# Minibinder design against a Rhodobacterales GIY-YIG protein

The target was a GIY-YIG nuclease family protein from Rhodobacterales, possibly a single domain of it. The site lay mainly on a helical stretch and adjoining loops, with both polar and nonpolar side chains.

Target sequence: MAIDRRAARAAWKQRDEIWTIYAARTGGQVWVGVTRDVEAIRNRLSFTLRMQDCRTKGMQAAWDGNLEIEALEELDPTLSPMARRDTAQERRDHWCETLGATAIEA

Starting binder, 63 residues: SSEERFRAALARLRKAVRRYRRRYGLRAAIQGAIEYLEYKAARLPPRIRRLAERIIRALRRLQ

The predicted pose of the binder on its target:
């Protein structure tokens, strides 16, 4: 089965537009952030922690050698760019409150 | 100096890539290195940032 490289490249780019609210867990603490790629953020946070260079508030100090990432909610992809940014912040704050978590600002 | 600190970070990153590759595979290790460098580059002086960006481009070609 041959894969059209142009179609595959387009699908790759559309994946970047699906925003996900996620929880990051380590050391018995929880953080909530927004990402366009859960696998990428898992690898980014994991490497940053292993490099002892994580600037997410409190995460480096809490890090116990393990990091769990959980997708909590995918945002509606039909939202306008402005509505999506506003919704992402509202949903992140909702999940922070629900889970007793610290918000990840970036 | 900032350049010396960046070189030291690259040496540590190389070790981290090797260990991460062994546990999670090459693709995840390259992606993790790229993500870390992009995170770091935003906080580097312009001269050093350009070096980090060249490294990132090289890593992206391996994906």
């Amino acid at each position: 089965m041959a894969i059209d490289r142009r179609a595959a490249r387009a699908a790759w780019k559309q994946r970047d537009e699906i925003w996900t609210i996620y929880a990051a867990r380590t050391g018995g603490q929880v953080w909530v952030g927004v990402t366009r790629d859960v696998e990428a953020i898992r690898n980014r946070l994991s490497f940053t922690l292993r490099m002892q260079d994580c600037r997410t508030k409190g995460m480096q100090a809490a890090w116990d050698g393990n990091l769990e990432i959980e997708a909590l909610e995918e945002l509606d992809p039909t939202l306008s760019p402005m509505a999506r940014r506003d919704t992402a912040q509202e949903r992140r704050d909702h999940w922070c409150e629900t889970l007793g978590a610290t918000a990840i600002e970036a | 100096s900032s350049e010396e600190r960046f070189r030291a970070a690259l040496a540590r990153l190389r070790k981290a890539v090797r260990r991460y590759r062994r546990r999670y595979g090459l693709r995840a290790a390259i992606q993790g290195a790229i993500e870390y460098l992009e995170y770091k580059a935003a906080r580097l002086p312009p001269r050093i940032r350009r070096l980090a960006e060249r490294i990132i481009r090289a890593l992206r070609r391996l994906q």

Every structure and outcome here was computed by modelling, and none was measured in an assay. Each step mutated the current lead, meaning the best binder so far.

## Aromatic and polar contacts

Step 1 combined Y39->W and K40->E in binder helix 2. Y39 had rested against target R44, T48 and R55 and hydrogen-bonded to the R55 backbone, while K40 had formed a salt bridge with target D53. The change was predicted to hurt binding badly, and no reliable complex emerged. Losing the tyrosine hydroxyl or placing a negative charge beside D53 could each have been responsible.

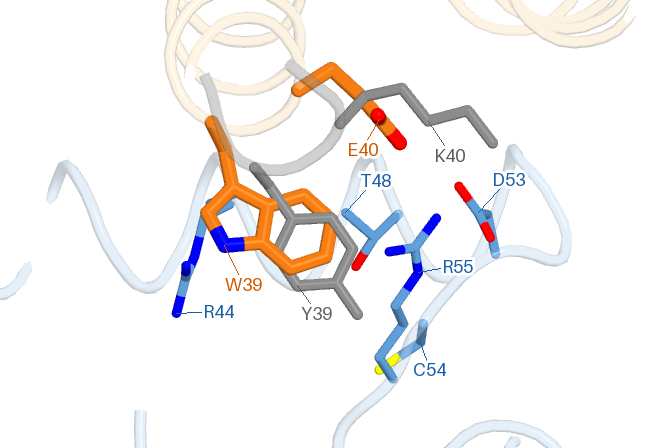
Y39->W and K40->E near target R44, T48, D53 and R55, with old side chains gray, new ones orange and target residues blue. Here and below, any dashes link polar atoms that lie close in one sampled model; some don't hold up in repeat predictions, and the text doesn't count them.

Step 2 paired Y20->F in helix 1 with Q31->T in helix 2. Both original residues had hydrogen-bonded to target N43; Y20 also lay against S46, F47 and R50, and Q31 against A40. Versus the current lead, the variant was predicted to be a much weaker binder, and its placement was uncertain. Phenylalanine lacks the hydroxyl and threonine has less reach, so N43 may have lost both partners.

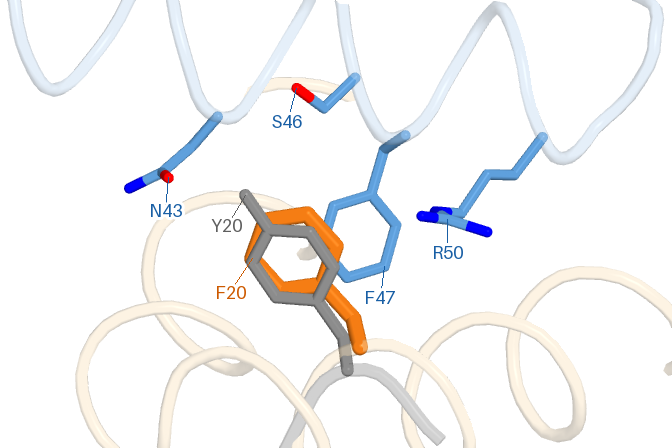
Y20->F beside target N43, S46, F47 and R50.

## The surface around target F47 and its flanks

Step 3 made L13->V and V17->L in helix 1. Both old residues had touched target F47, and L13 also met M51. Under these mutations, modelled binding was better, and the variant became the current lead. V13 kept both contacts, while L17 only grazed F47. Elsewhere, binder R12 gained a hydrogen bond to the target M51 backbone, Y24 gained one to R50, and A33 met F47. Redistributing bulk may have seated the helices better, though neither mutation was tested alone.

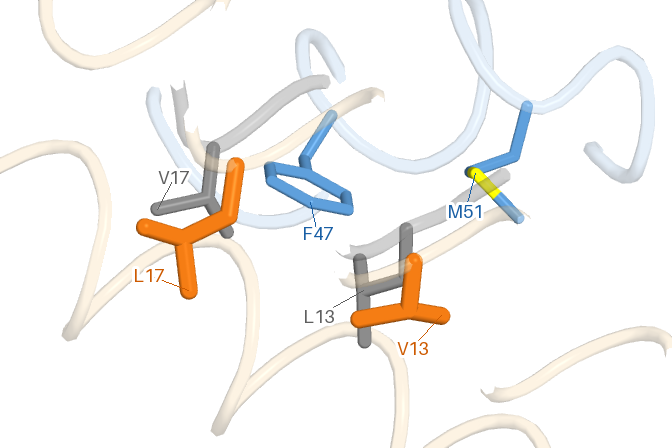
L13->V and V17->L beside target F47 and M51.

Step 4 introduced G32->S in helix 2, where glycine had just brushed target N43 and F47. This rendered the binder far less sticky in the prediction, with no dependable pose. There was probably too little room for even a small side chain.

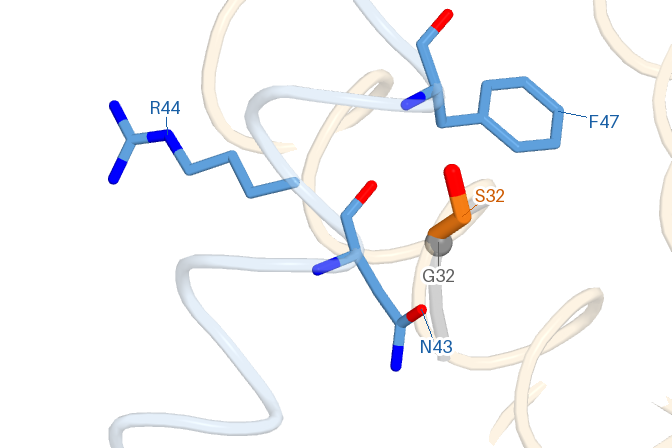
G32->S, overlaid on the earlier design's pose, near target N43, R44 and F47.

Step 5 tested Y39->W alone. The tyrosine had contacted target R44 and T48 and hydrogen-bonded to the R55 backbone. Against the current lead, the variant lost heavily on predicted binding and could not be docked with confidence. Tryptophan was thus disruptive even with K40 intact, probably because its larger ring could not reproduce tyrosine's fit and hydrogen bond.

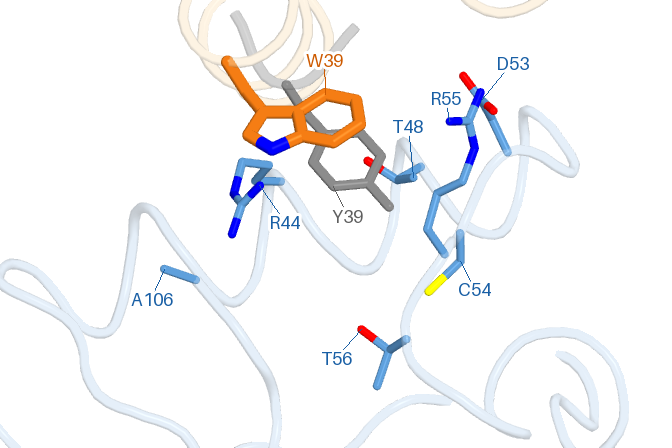
Y39->W among target R44, T48, D53 and R55.

Step 6 combined A16->V and L17->F in helix 1. A16 had sat against target F47, which L17 touched only lightly. The change was predicted to hurt binding severely, leaving the binding mode unresolved. Enlarging two neighbors at once may have overcrowded F47.

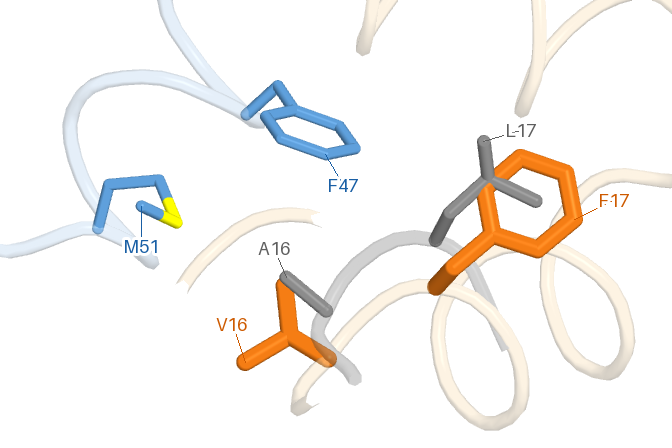
A16->V and L17->F, overlaid on the earlier design's pose, near target F47 and M51.

Step 7 made Q31->D, replacing the glutamine that touched target A40 and hydrogen-bonded to N43. Versus the current lead, this was predicted to be a far weaker binder, without a trustworthy pose. Aspartate cannot donate a hydrogen bond, and its charge may have been repelled by nearby target D37 and E39.

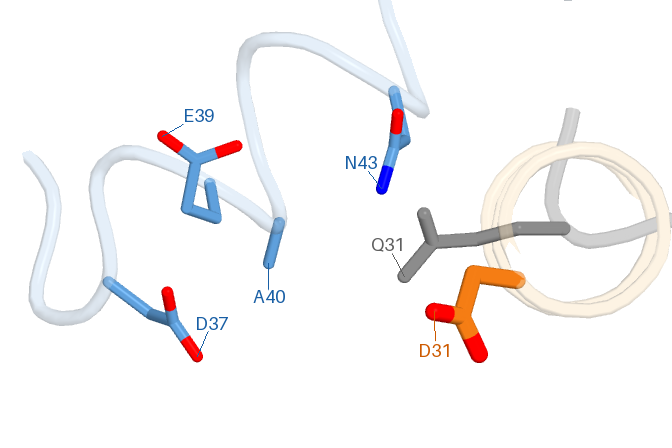
Q31->D near target D37, E39, A40 and N43.

Step 8 made R19->E at a helix 1 position with no consistent target contact. Under this mutation, computed binding was essentially unaffected, and the current lead was kept. Glutamate also stayed clear of the target, which probably explained why reversing the charge mattered so little.

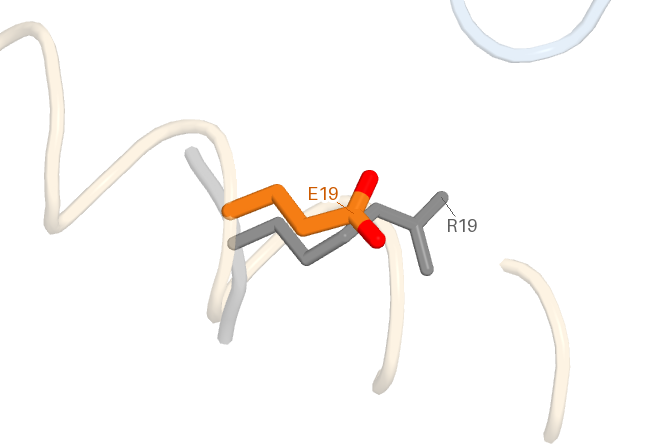
R19->E, with no target residue close enough to be drawn.

Step 9 tested A16->V alone, at the alanine touching target F47. It rendered the binder much stickier in the prediction and was carried forward. V16 reached target R50 and M51 as well as F47, apparently filling space that alanine had left empty. This pointed to L17->F, alone or combined with V16, as the problem in step 6.

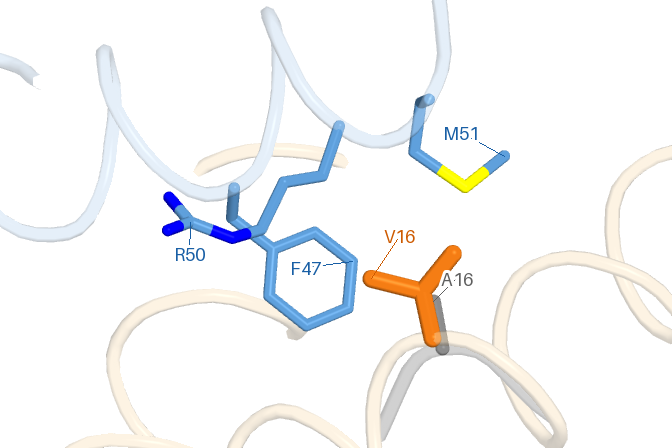
A16->V against target F47, R50 and M51.

## The polar rim

Step 10 paired R23->H in helix 1 with A33->V in helix 2. R23 had been near the like-charged target R50, and A33 had touched F47. Against the current lead, the variant roughly tied on predicted binding and was not adopted. H23 made no lasting contact, and V33 stayed on F47. Binder E35 and E38 gained salt bridges to target R44, and E35 met A40, but Y20 lost its packing on N43 and Y39 on R55. These shifts may have cancelled out.

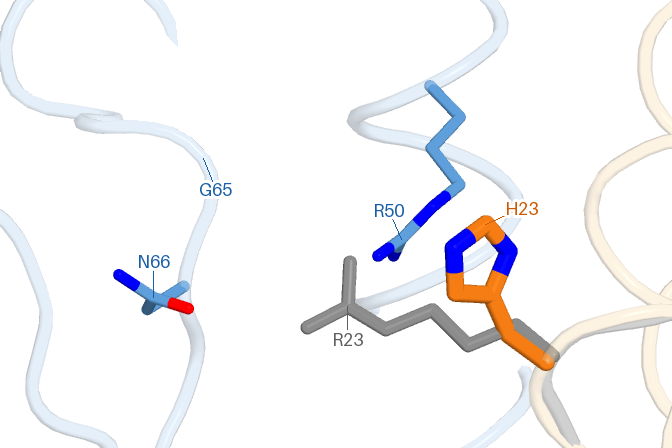
R23->H near target R50, G65 and N66.

Step 11 combined E35->Q and Y39->W in helix 2. Both old residues had touched target R44; Y39 also met T48 and R55 and hydrogen-bonded to the R55 backbone. The change was predicted to hurt binding greatly. Q35 contacted target A40 and R44 and bonded to the R44 backbone, and binder R12 bonded to the R50 backbone. W39, however, lay against D53 and R55, without tyrosine's hydrogen bond or its R44 and T48 contacts. Given step 5, tryptophan was the likelier cause.

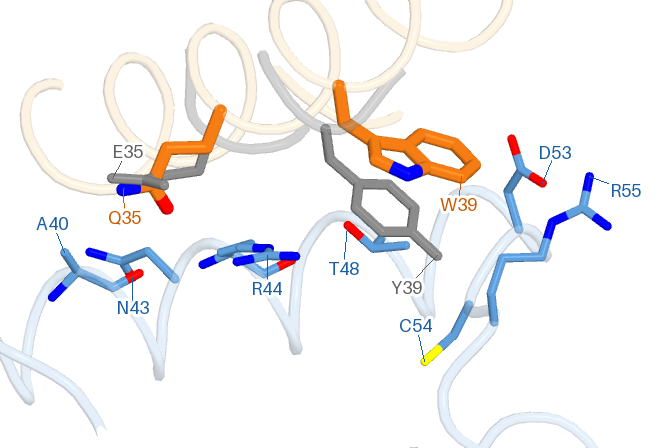
E35->Q and Y39->W near target A40, R44, T48, D53 and R55.

Step 12 made E35->S and R43->N in helix 2. E35 had leaned on target R44, and binder R43 had been close to the similarly positive target R55. Versus the current lead, the variant was predicted to be the weaker binder. S35 still touched R44, while the new asparagine had no stable contact. Binder Y39 lost its R44 and T48 contacts and its hydrogen bond, suggesting that one or both longer neighbors had helped hold it in place.

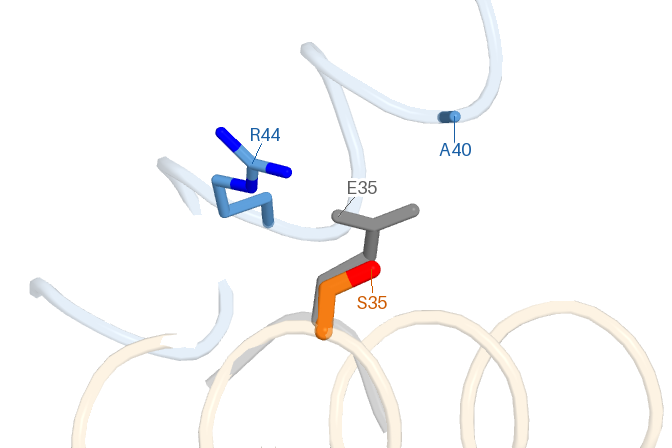
E35->S beside target A40 and R44.

## Contacts around target N43

Step 13 introduced Y20->E. The tyrosine had hydrogen-bonded to target N43 and covered N43, S46, F47 and R50. Under this mutation, modelled binding was far worse. E20 contacted only R50, forming a salt bridge, while binder Y24 and Q31 lost their hydrogen bonds to R50 and N43, respectively. The charge pair apparently could not replace the broad ring and its hydroxyl.

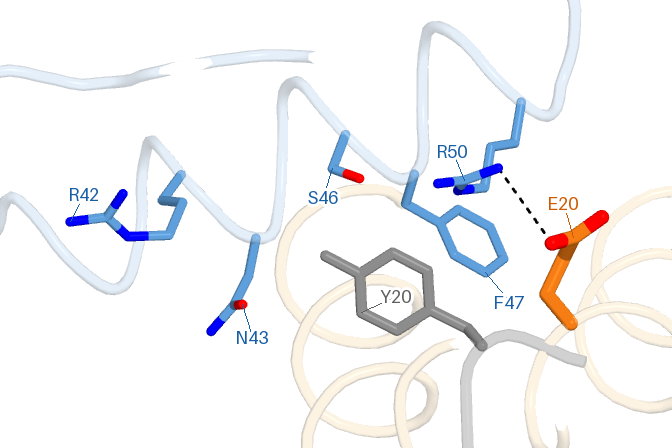
Y20->E near target N43, S46, F47 and R50.

Step 14 repeated Q31->D, now with V16 present. Q31 still touched target A40 and hydrogen-bonded to N43. The mutation rendered the binder far less sticky in the prediction. D31 scarcely reached N43, and binder Y20 and Y39 lost packing on N43 and R55, respectively, although E35 gained A40. Again, a carboxylate seemed a poor substitute for the amide.

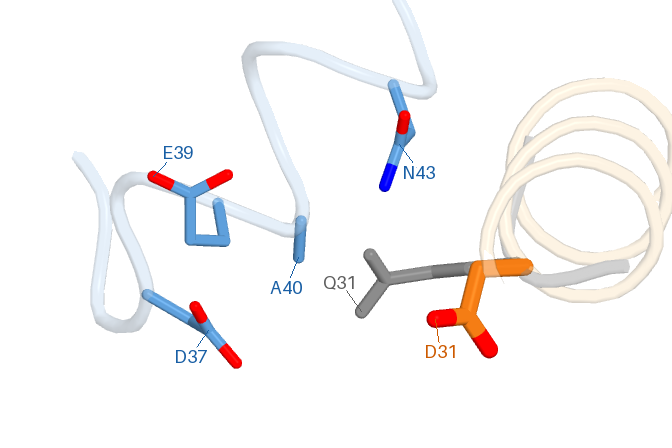
Q31->D beside target D37, E39, A40 and N43.

Step 15 paired Q31->E with E35->Y. Q31 had contacted target A40 and N43, and E35 had contacted R44. Against the current lead, the variant lost by a wide margin on predicted binding. E31 kept the N43 hydrogen bond and Y35 touched R44, but binder V13 and L17 came away from F47, and Y36 from T48. The new charge, the bulky ring or both may have shifted the binder.

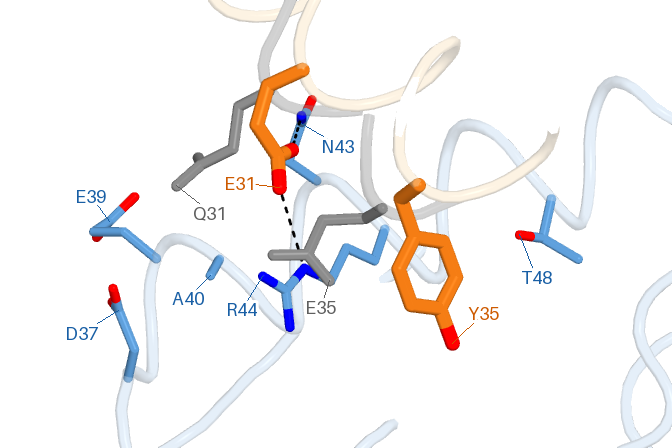
Q31->E and E35->Y near target E39, A40, N43 and R44.

Step 16 combined Q31->N and A33->V. Q31 had touched target A40 and hydrogen-bonded to N43, and A33 had met F47. The change was predicted to help binding, and the variant became the current lead. N31 packed against N43 and kept the hydrogen bond, while V33 stayed on F47. As in step 10, which shared V33, binder E35 and E38 formed salt bridges with target R44, E35 met A40, and Y39 lost packing on R55. A shorter neutral amide may have fitted more closely, but neither mutation was isolated.

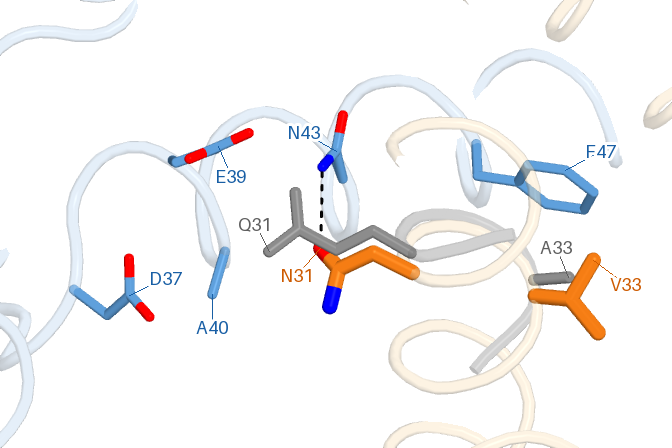
Q31->N and A33->V near target A40, N43 and F47.

## The whole interface

The best design carried L13->V, A16->V, V17->L, Q31->N and A33->V. It was predicted to bind far better than the start, with a confidently modelled interface.

Final binder: SSEERFRAALARVRKVLRRYRRRYGLRAAINGVIEYLEYKAARLPPRIRRLAERIIRALRRLQ

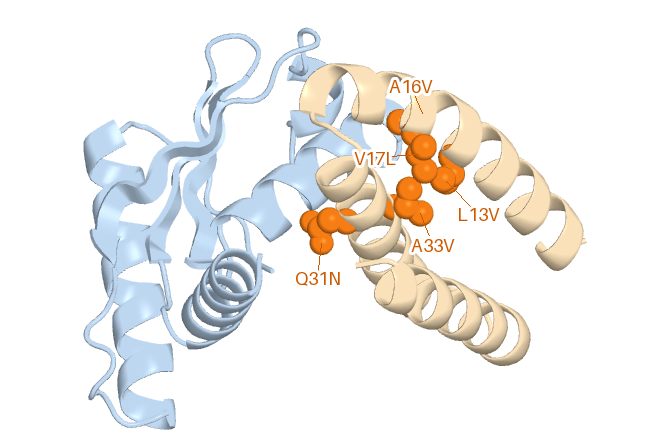
The final complex, with the target pale blue, the binder pale orange and side chains that differ from the start as orange spheres.

The predictions favored modest nonpolar side chains around target F47 and M51: valine at binder positions 13, 16 and 33 and leucine at 17, with V16 the clearest single gain. They also favored keeping glycine at 32. Target N43 was best served by binder Y20 and a neutral amide at 31. Binder Y39 suited the R44, T48 and R55 patch, while the best design also used Y36 and K40 against target D53, and E35 and E38 against R44.

The predictions argued against tryptophan at binder position 39, serine at 32, and acidic residues at 20 or 31. Phenylalanine at 17, glutamate at 40 and shortening both 35 and 43 also looked risky, though the evidence came only from paired mutations.